Ranking substitutions in an antibody against human NXNL2

The target is human nucleoredoxin-like protein 2 (NXNL2): MVDILGERHLVTCKGATVEAEAALQNKVVALYFAAARCAPSRDFTPLLCDFYTALVAEARRPAPFEVVFVSADGSSQEMLDFMRELHGAWLALPFHDPYRHELRKRYNVTAIPKLVIVKQNGEVITNKGRKQIRERGLACFQDWVEAADIFQNFSV

The starting binder is an antibody Fv: VH: QVQLVQSGAEVKKPGSSVKVSCKASGYDFSSYAIHWVRQAPGQGLEWMGEILPIEGNADYNQRFKGRVTITADESTSTAYMELSSLRSEDTAVYYCARWSEEYDWAFDIWGQGTLVTVSS VL: DIVMTQTPLSLSVTPGQPASISCRSSQSLLYYDGETYLHWYLQKPGQSPQLLIYEVSNRFSGVPDRFSGSGSGTDFTLKISRVEAEDVGVYYCMQSTHWPYTFGQGTKLEIK

Structure prediction before any mutation:
């Protein structure tokens, strides 16, 4: 993920800052475009949380997977409240970072929620991450990790 | 029950502006982009631009060179397209349409169209 | 901008006979996610366009199975296996792979 998030910082729901390169290195990354006041975003976020939790937070061998929330919320408080209420223990682009708009344009995000699965270099594996999770559940991650050429043991 | 309902036909003079409304119902307006497409009499379809209402920023086809402004009002679930410096070749039916991720970036719902006639 | 060229521009068909409409793009419509965002719309007389086929070959809800789409890269085809009177109108291909989005010039289908 060095190529598109480079020297940027990401934040946790508790406000801690992490370096994007260190956090995303050697992982399949899901860019998650959503907003708290949009009903479809609120409907999907728990499903993504369950997916992430099963792969990463509660797995015996955590999968090489990370989610970066790219918020379309109207305020930092709305963004953080949304993350605390419904999100998993993943990362977000800081609310004040104007790169949120640049990523939306780069990945042609014209409806939310949208889940774009990318390789470490920012290349798209699929724009249909939301649909694949709904239809195939955890099984879709195997396709993503194979497309990313990541060979790592995990318990899915 | 998903629908887009547009404002009525308009007759305008060259050099003036027109603002067409598109009211959405039956779905979450803020989450889906609204696009504007026009059709001159006896002609094909021309994409004008788009807005994702939650974001509030619009993107425009360069062919209109700053003459088009697209906005959205989340409180009324209504999108607007304003075309300025009207010319006779702007006489057309103007459509709003909803962009669909589930139908792979196609327009799944269209408004009924608004005829704008530009004549002196 | 991507130019979408439809052939023929007009088509007169005896009811019950097949029809075929070609759409050619000036560049490949294959997107970097492996998908091809090529769609077909039908505009019946006096109506707004309506989605007919999405992503090359998928029929929109309620579209009869006599309609089929095919193609890849730059060459695409819409086929109607048995034309019916309700199929009259103008057919448009459209691409959403490349910004700005563009339509073909349309193919008018008439019953003879």
């Amino acid at each position: 993920m060095v190529d598109i998030l480079g020297e940027r910082h990401l934040v946790t729901c508790k406000g801690a800052t992490v370096e994007a390169e260190a956090a995303l290195q050697n992982k399949v990354v899901a860019l998650y475009f959503a907003a708290a006041r949009c009903a479809p975003s609120r409907d999907f976020t728990p499903l993504l949380c369950d997916f992430y939790t099963a792969l990463v937070a509660e797995a015996r061998r955590p999968a090489p997977f990370e989610v970066v929330f790219v918020s379309a919320d109207g305020s930092s408080q709305e963004m953080l409240d949304f993350m605390r209420e419904l999100h998993g223990a993943w990362l977000a682009l800081p609310f004040h970072d104007p790169y949120r708009h640049e990523l939306r344009k780069r990945y042609n995000v014209t409806a939310i929620p949208k889940l774009v699965i990318v390789k470490q270099n920012g290349e798209v594996i699929t724009n249909k991450g939301r649909k694949q999770i709904r239809e195939r559940g955890l099984a879709c991650f195997q396709d993503w990790v194979e497309a990313a050429d990541i060979f790592q043991n995990f318990s899915v | 029950q998903v629908q887009l309902v547009q404002s009525g036909a308009e007759v305008k003079k060259p050099g003036s502006s027109v603002k067409v409304s598109c009211k959405a119902s039956g779905y979450d307006f803020s989450s889906y982009a609204i696009h504007w497409v026009r059709q001159a009499p006896g002609q094909g379809l021309e994409w004008m631009g788009e807005i994702l209402p939650i974001e509030g920023n619009a993107d425009y086809n360069q062919r209109f060179k700053g003459r088009v402004t697209i906005t959205a009002d989340e409180s009324t679930s209504t999108a607007y397209m304003e075309l300025s410096s009207l010319r006779s070749e702007d006489t057309a039916v103007y459509y709003c349409a909803r962009w669909s991720e589930e139908y792979d970036w196609a327009f799944d719902i269209w408004g009924q169209g608004t005829l704008v006639t530009v004549s002196s | 901008d991507i130019v979408m060229t439809q052939t023929p521009l007009s088509l007169s068909v005896t009811p019950g006979q097949p029809a075929s409409i070609s759409c050619r793009s000036s560049q490949s419509l294959l997107y970097y996610d492996g998908e091809t965002y090529l769609h077909w719309y039908l505009q019946k007389p006096g109506q707004s366009p309506q989605l007919l086929i999405y992503e090359v070959s998928n029929r929109f809800s309620g579209v009869p199975d006599r309609f089929s789409g095919s193609g890849s890269g730059t060459d695409f085809t819409l086929k109607i296996s048995r034309v019916e009177a309700e199929d009259v109108g103008v057919y448009y291909c459209m691409q959403s792979t490349h910004w700005p989005y563009t339509f073909g010039q349309g193919t008018k289908l008439e019953i003879k």

Binder residues carry HC or LC for heavy or light chain, residues without either belong to the target, and numbering is sequential along each chain. All structures and binding effects here are computed, and none is measured.

The site combines a largely uncharged patch, including C38, P40, A72 and the T110–I112 loop, with the basic residues R37, R104, K105, K114 and K128. HC S31 and HC A33 hydrogen-bond to the loop, backbone to backbone, while acidic residues on both chains meet the positive charges. Each candidate is compared with the parent sequence, the best design so far.

Following HC E55M, in CDR-H2, the antibody is predicted to bind far more weakly. The glutamate hydrogen-bonds to H101 and lies against R104, forming a salt bridge. Methionine cannot replace those polar bonds, but the candidate cannot be placed reliably on the target, so the cause is uncertain.

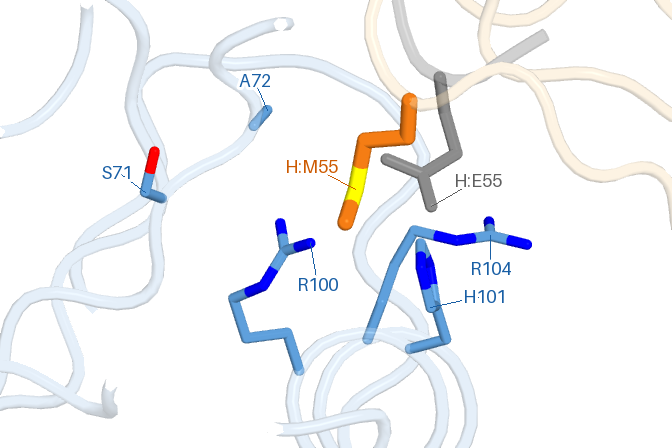
HC E55M with target S71, A72, R100, H101 and R104, showing the old side chain in gray, the new in orange and target residues in blue. Only one of the repeated predictions is pictured each time, with dashes for its possible hydrogen bonds; the text counts only contacts that most of the models share.

Introduced at the same position, HC E55Y gives an improved predicted affinity. Tyrosine also gives up the salt bridge and hydrogen bond, but rests against both R104 and A72. A broad, rigid ring may repay the lost charge where flexible methionine does not. This candidate becomes the parent sequence.

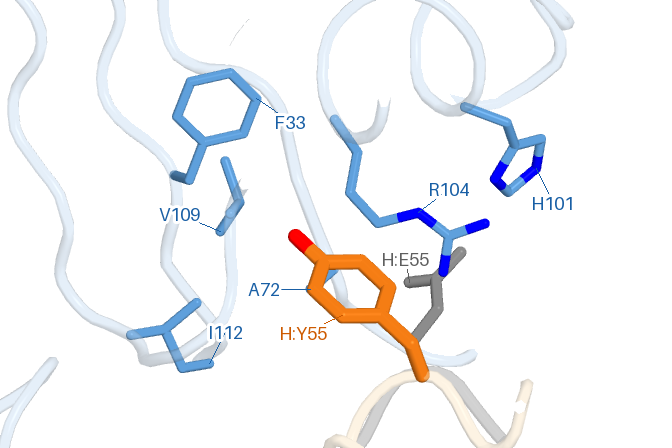
HC E55Y with target F33, A72, H101, R104, V109 and I112.

Binding-wise, the HC I54N variant is predicted to be severely impaired. This CDR-H2 isoleucine nestles among A35, R37, C38 and I112, whereas asparagine yields no dependable model of the complex. A polar amide is probably costly to bury in this patch.

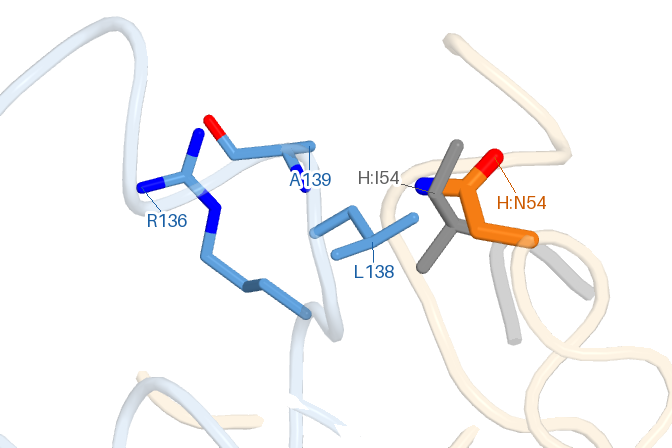
HC I54N, with the old binder laid onto the new pose and target R136, L138 and A139 drawn.

Following HC S30V, in CDR-H1, modelled binding is weaker. Serine and valine both only graze C38, which does not explain the decline. Contacts shift elsewhere, with neighboring HC S31 losing its packing against I112, but no single change is clearly responsible.

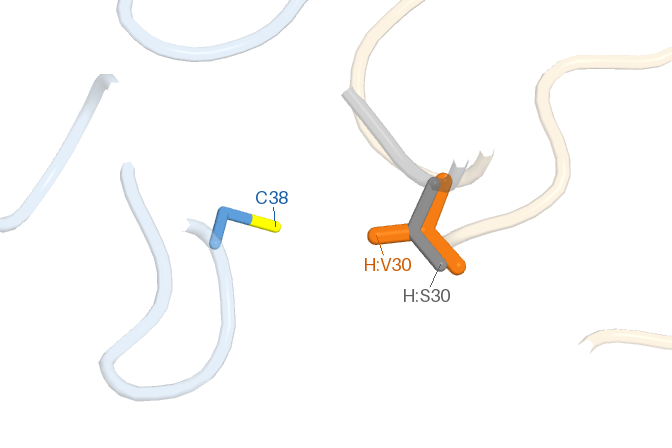
HC S30V with target C38.

Introduced into CDR-L1, LC D33N conserves predicted affinity. Aspartate and asparagine each hydrogen-bond to N127, suggesting that this contact does not require a charge. The parent sequence stays, as it does after any tie or decline.

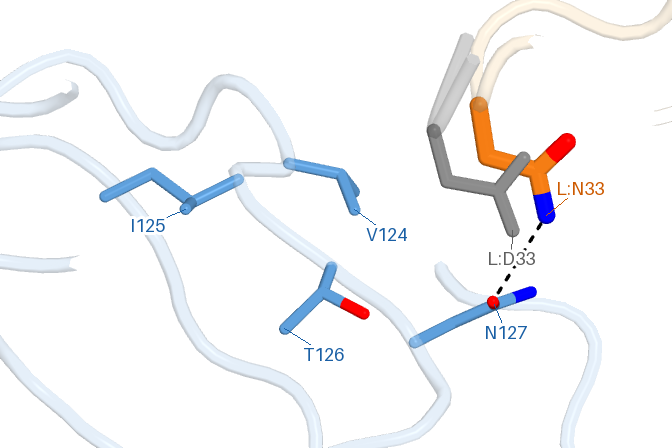
LC D33N with target V124, I125, T126 and N127.

In predicted binding, the HC I54V variant is improved. Valine keeps isoleucine's contacts with C38 and I112, trades packing against A35 and R37 for A72, and hydrogen-bonds to R37 through its backbone. Taken with the asparagine result, this suggests a spot that needs a nonpolar side chain and fits a smaller one better. The substitution is carried forward.

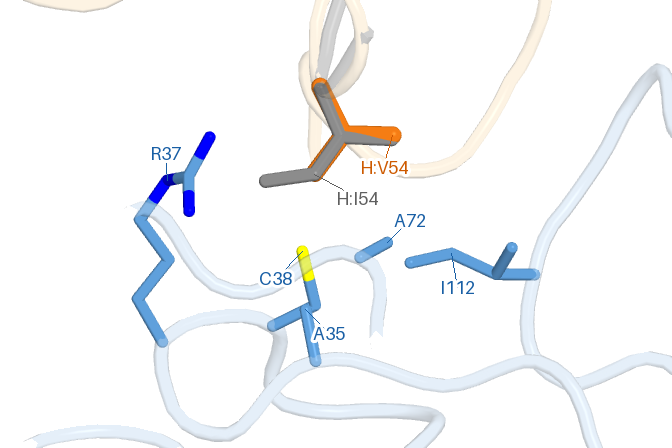
HC I54V with target A35, R37, C38, A72 and I112.

Following HC N57Q, in CDR-H2, the antibody is expected to bind about as strongly as before. Asparagine only brushes R104, and the longer glutamine brushes both R104 and K105. Extra reach alone appears to offer little.

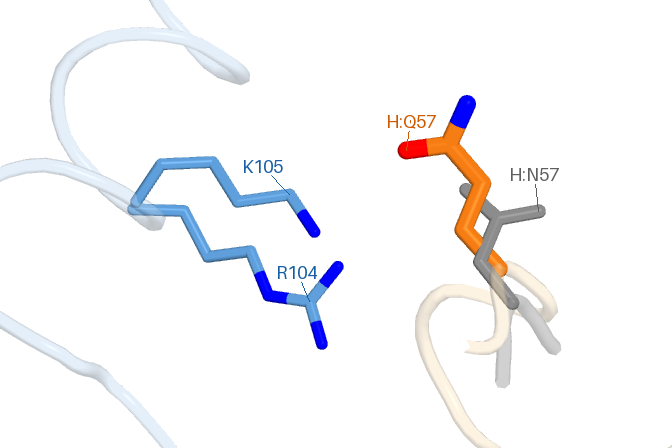
HC N57Q with target R104 and K105.

Introduced into CDR-H3, HC W105S leaves computed affinity about the same. Tryptophan makes glancing contact with N108, T110 and K114, and serine makes no lasting contact at all. The large ring seems to contribute little in this parent sequence.

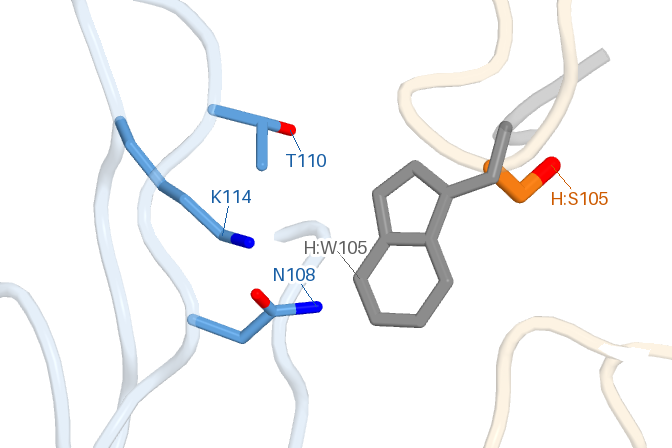
HC W105S with target N108, T110 and K114.

Binding-wise, the HC N57E variant is essentially unchanged in the prediction. Glutamate replaces asparagine's faint contact with salt bridges to R104 and K105. These bring no clear gain, perhaps because ordering a long side chain and stripping away its water offset the attraction.

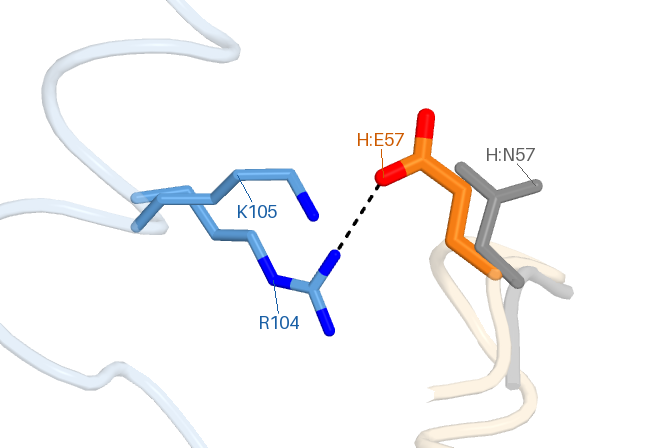
HC N57E with target R104 and K105.

Following HC N57D, the antibody is predicted to bind slightly more strongly. Where asparagine skims R104, aspartate forms the same salt bridges to R104 and K105 as glutamate. Being one carbon shorter, it may sacrifice less freedom of motion to do so. It joins the parent sequence.

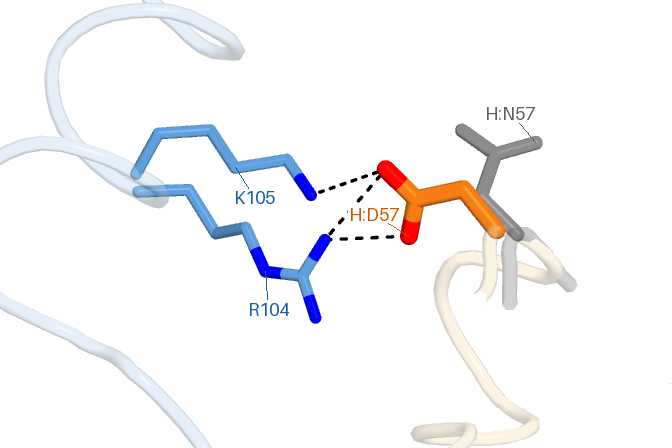
HC N57D with target R104 and K105.

Introduced into CDR-H3, HC W99R gives a modelled affinity that is conserved. Arginine, like tryptophan, sits against T110 and hydrogen-bonds to it, so the aromatic ring appears dispensable.

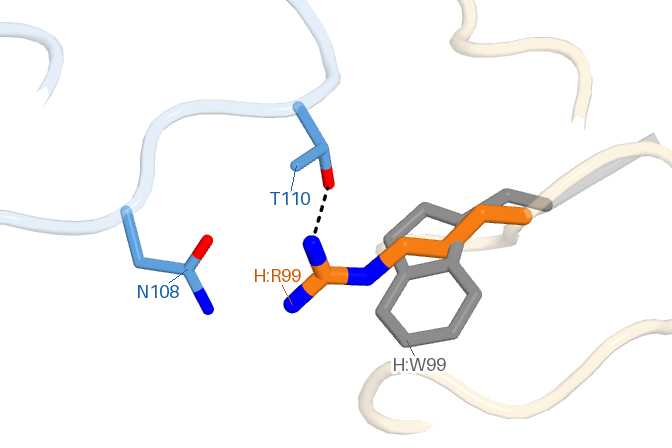
HC W99R with target N108 and T110.

In computed binding, the HC L52V variant is about level with the parent sequence. This CDR-H2 leucine touches T110 and A111, while the shorter valine reaches only T110. The remaining nonpolar contact is apparently enough.

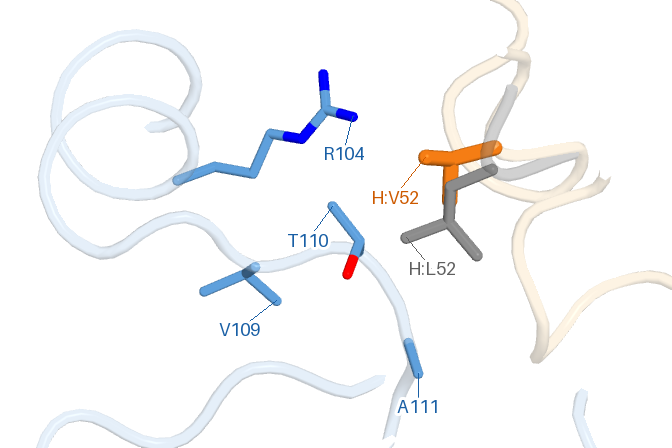
HC L52V with target R104, V109, T110 and A111.

Following HC W99D, predicted binding is stronger. Aspartate keeps the hydrogen bond and packing with T110, as arginine does, so these contacts do not explain the gain. Elsewhere HC E50 gains a salt bridge to R104 and HC Y32 meets A111, although HC D57 loses its bridge to K105. A small acidic residue may let the loops settle better against this basic surface than bulky tryptophan or arginine allows. This candidate becomes the parent sequence.

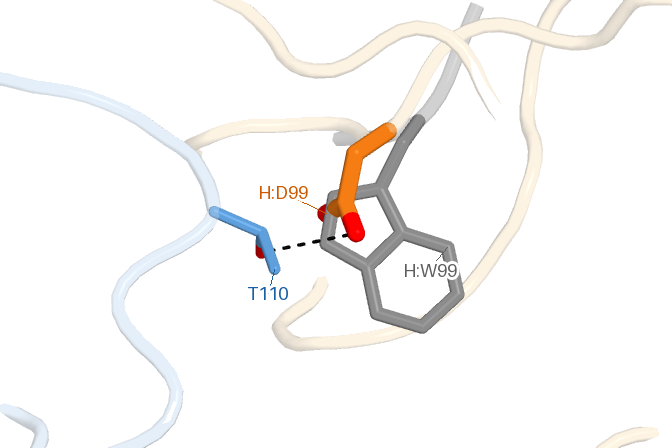
HC W99D with target T110.

Introduced into that sequence, HC W105T leaves predicted affinity roughly where it is. Here tryptophan lies against N108, T110 and N127 and hydrogen-bonds to the N108 backbone, while threonine scarcely reaches N108 and T110. The contacts do not show why this costs so little, though shifts elsewhere may compensate. Tryptophan stays.

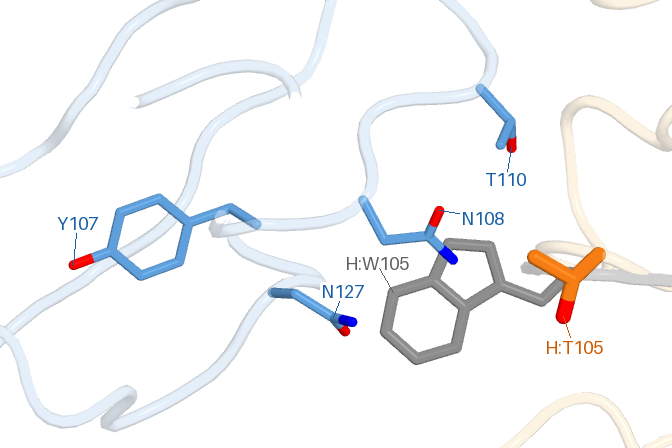
HC W105T with target Y107, N108, T110 and N127.

The best design carries HC I54V + E55Y + N57D + W99D. Its modelled interface is confident, and it is predicted to bind far better than the start.

Its sequence is: VH: QVQLVQSGAEVKKPGSSVKVSCKASGYDFSSYAIHWVRQAPGQGLEWMGEILPVYGDADYNQRFKGRVTITADESTSTAYMELSSLRSEDTAVYYCARDSEEYDWAFDIWGQGTLVTVSS VL: DIVMTQTPLSLSVTPGQPASISCRSSQSLLYYDGETYLHWYLQKPGQSPQLLIYEVSNRFSGVPDRFSGSGSGTDFTLKISRVEAEDVGVYYCMQSTHWPYTFGQGTKLEIK

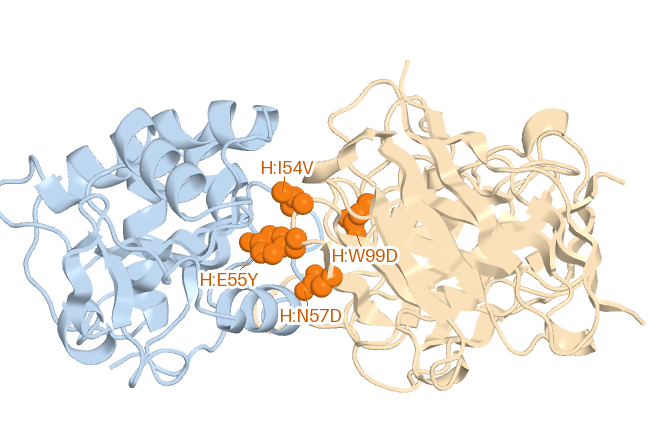
The final complex, with the target pale blue, the binder pale orange and the side chains of HC I54V + E55Y + N57D + W99D as orange spheres.

Against NXNL2, the predictions favor close packing by CDR-H2. HC position 54 does best with a small, branched, nonpolar side chain against C38, A72 and I112, and HC position 55 with tyrosine against S71, A72 and R104. Short acidic side chains are preferred at HC position 99, beside T110, and slightly at HC position 57, facing R104 and K105.

The best model also retains the backbone bonds from HC S31 and HC A33 to I112 and T110. Around them, HC E74 pairs with R37, HC E101 and HC E102 with R130, HC D104 with K114 and K128, and LC E55 with K128, although no candidate tests these positions. HC positions 52 and 105 and LC position 33 tolerate the replacements tried. The predictions argue strongly against asparagine at HC position 54 and methionine at HC position 55, and also disfavor valine at HC position 30.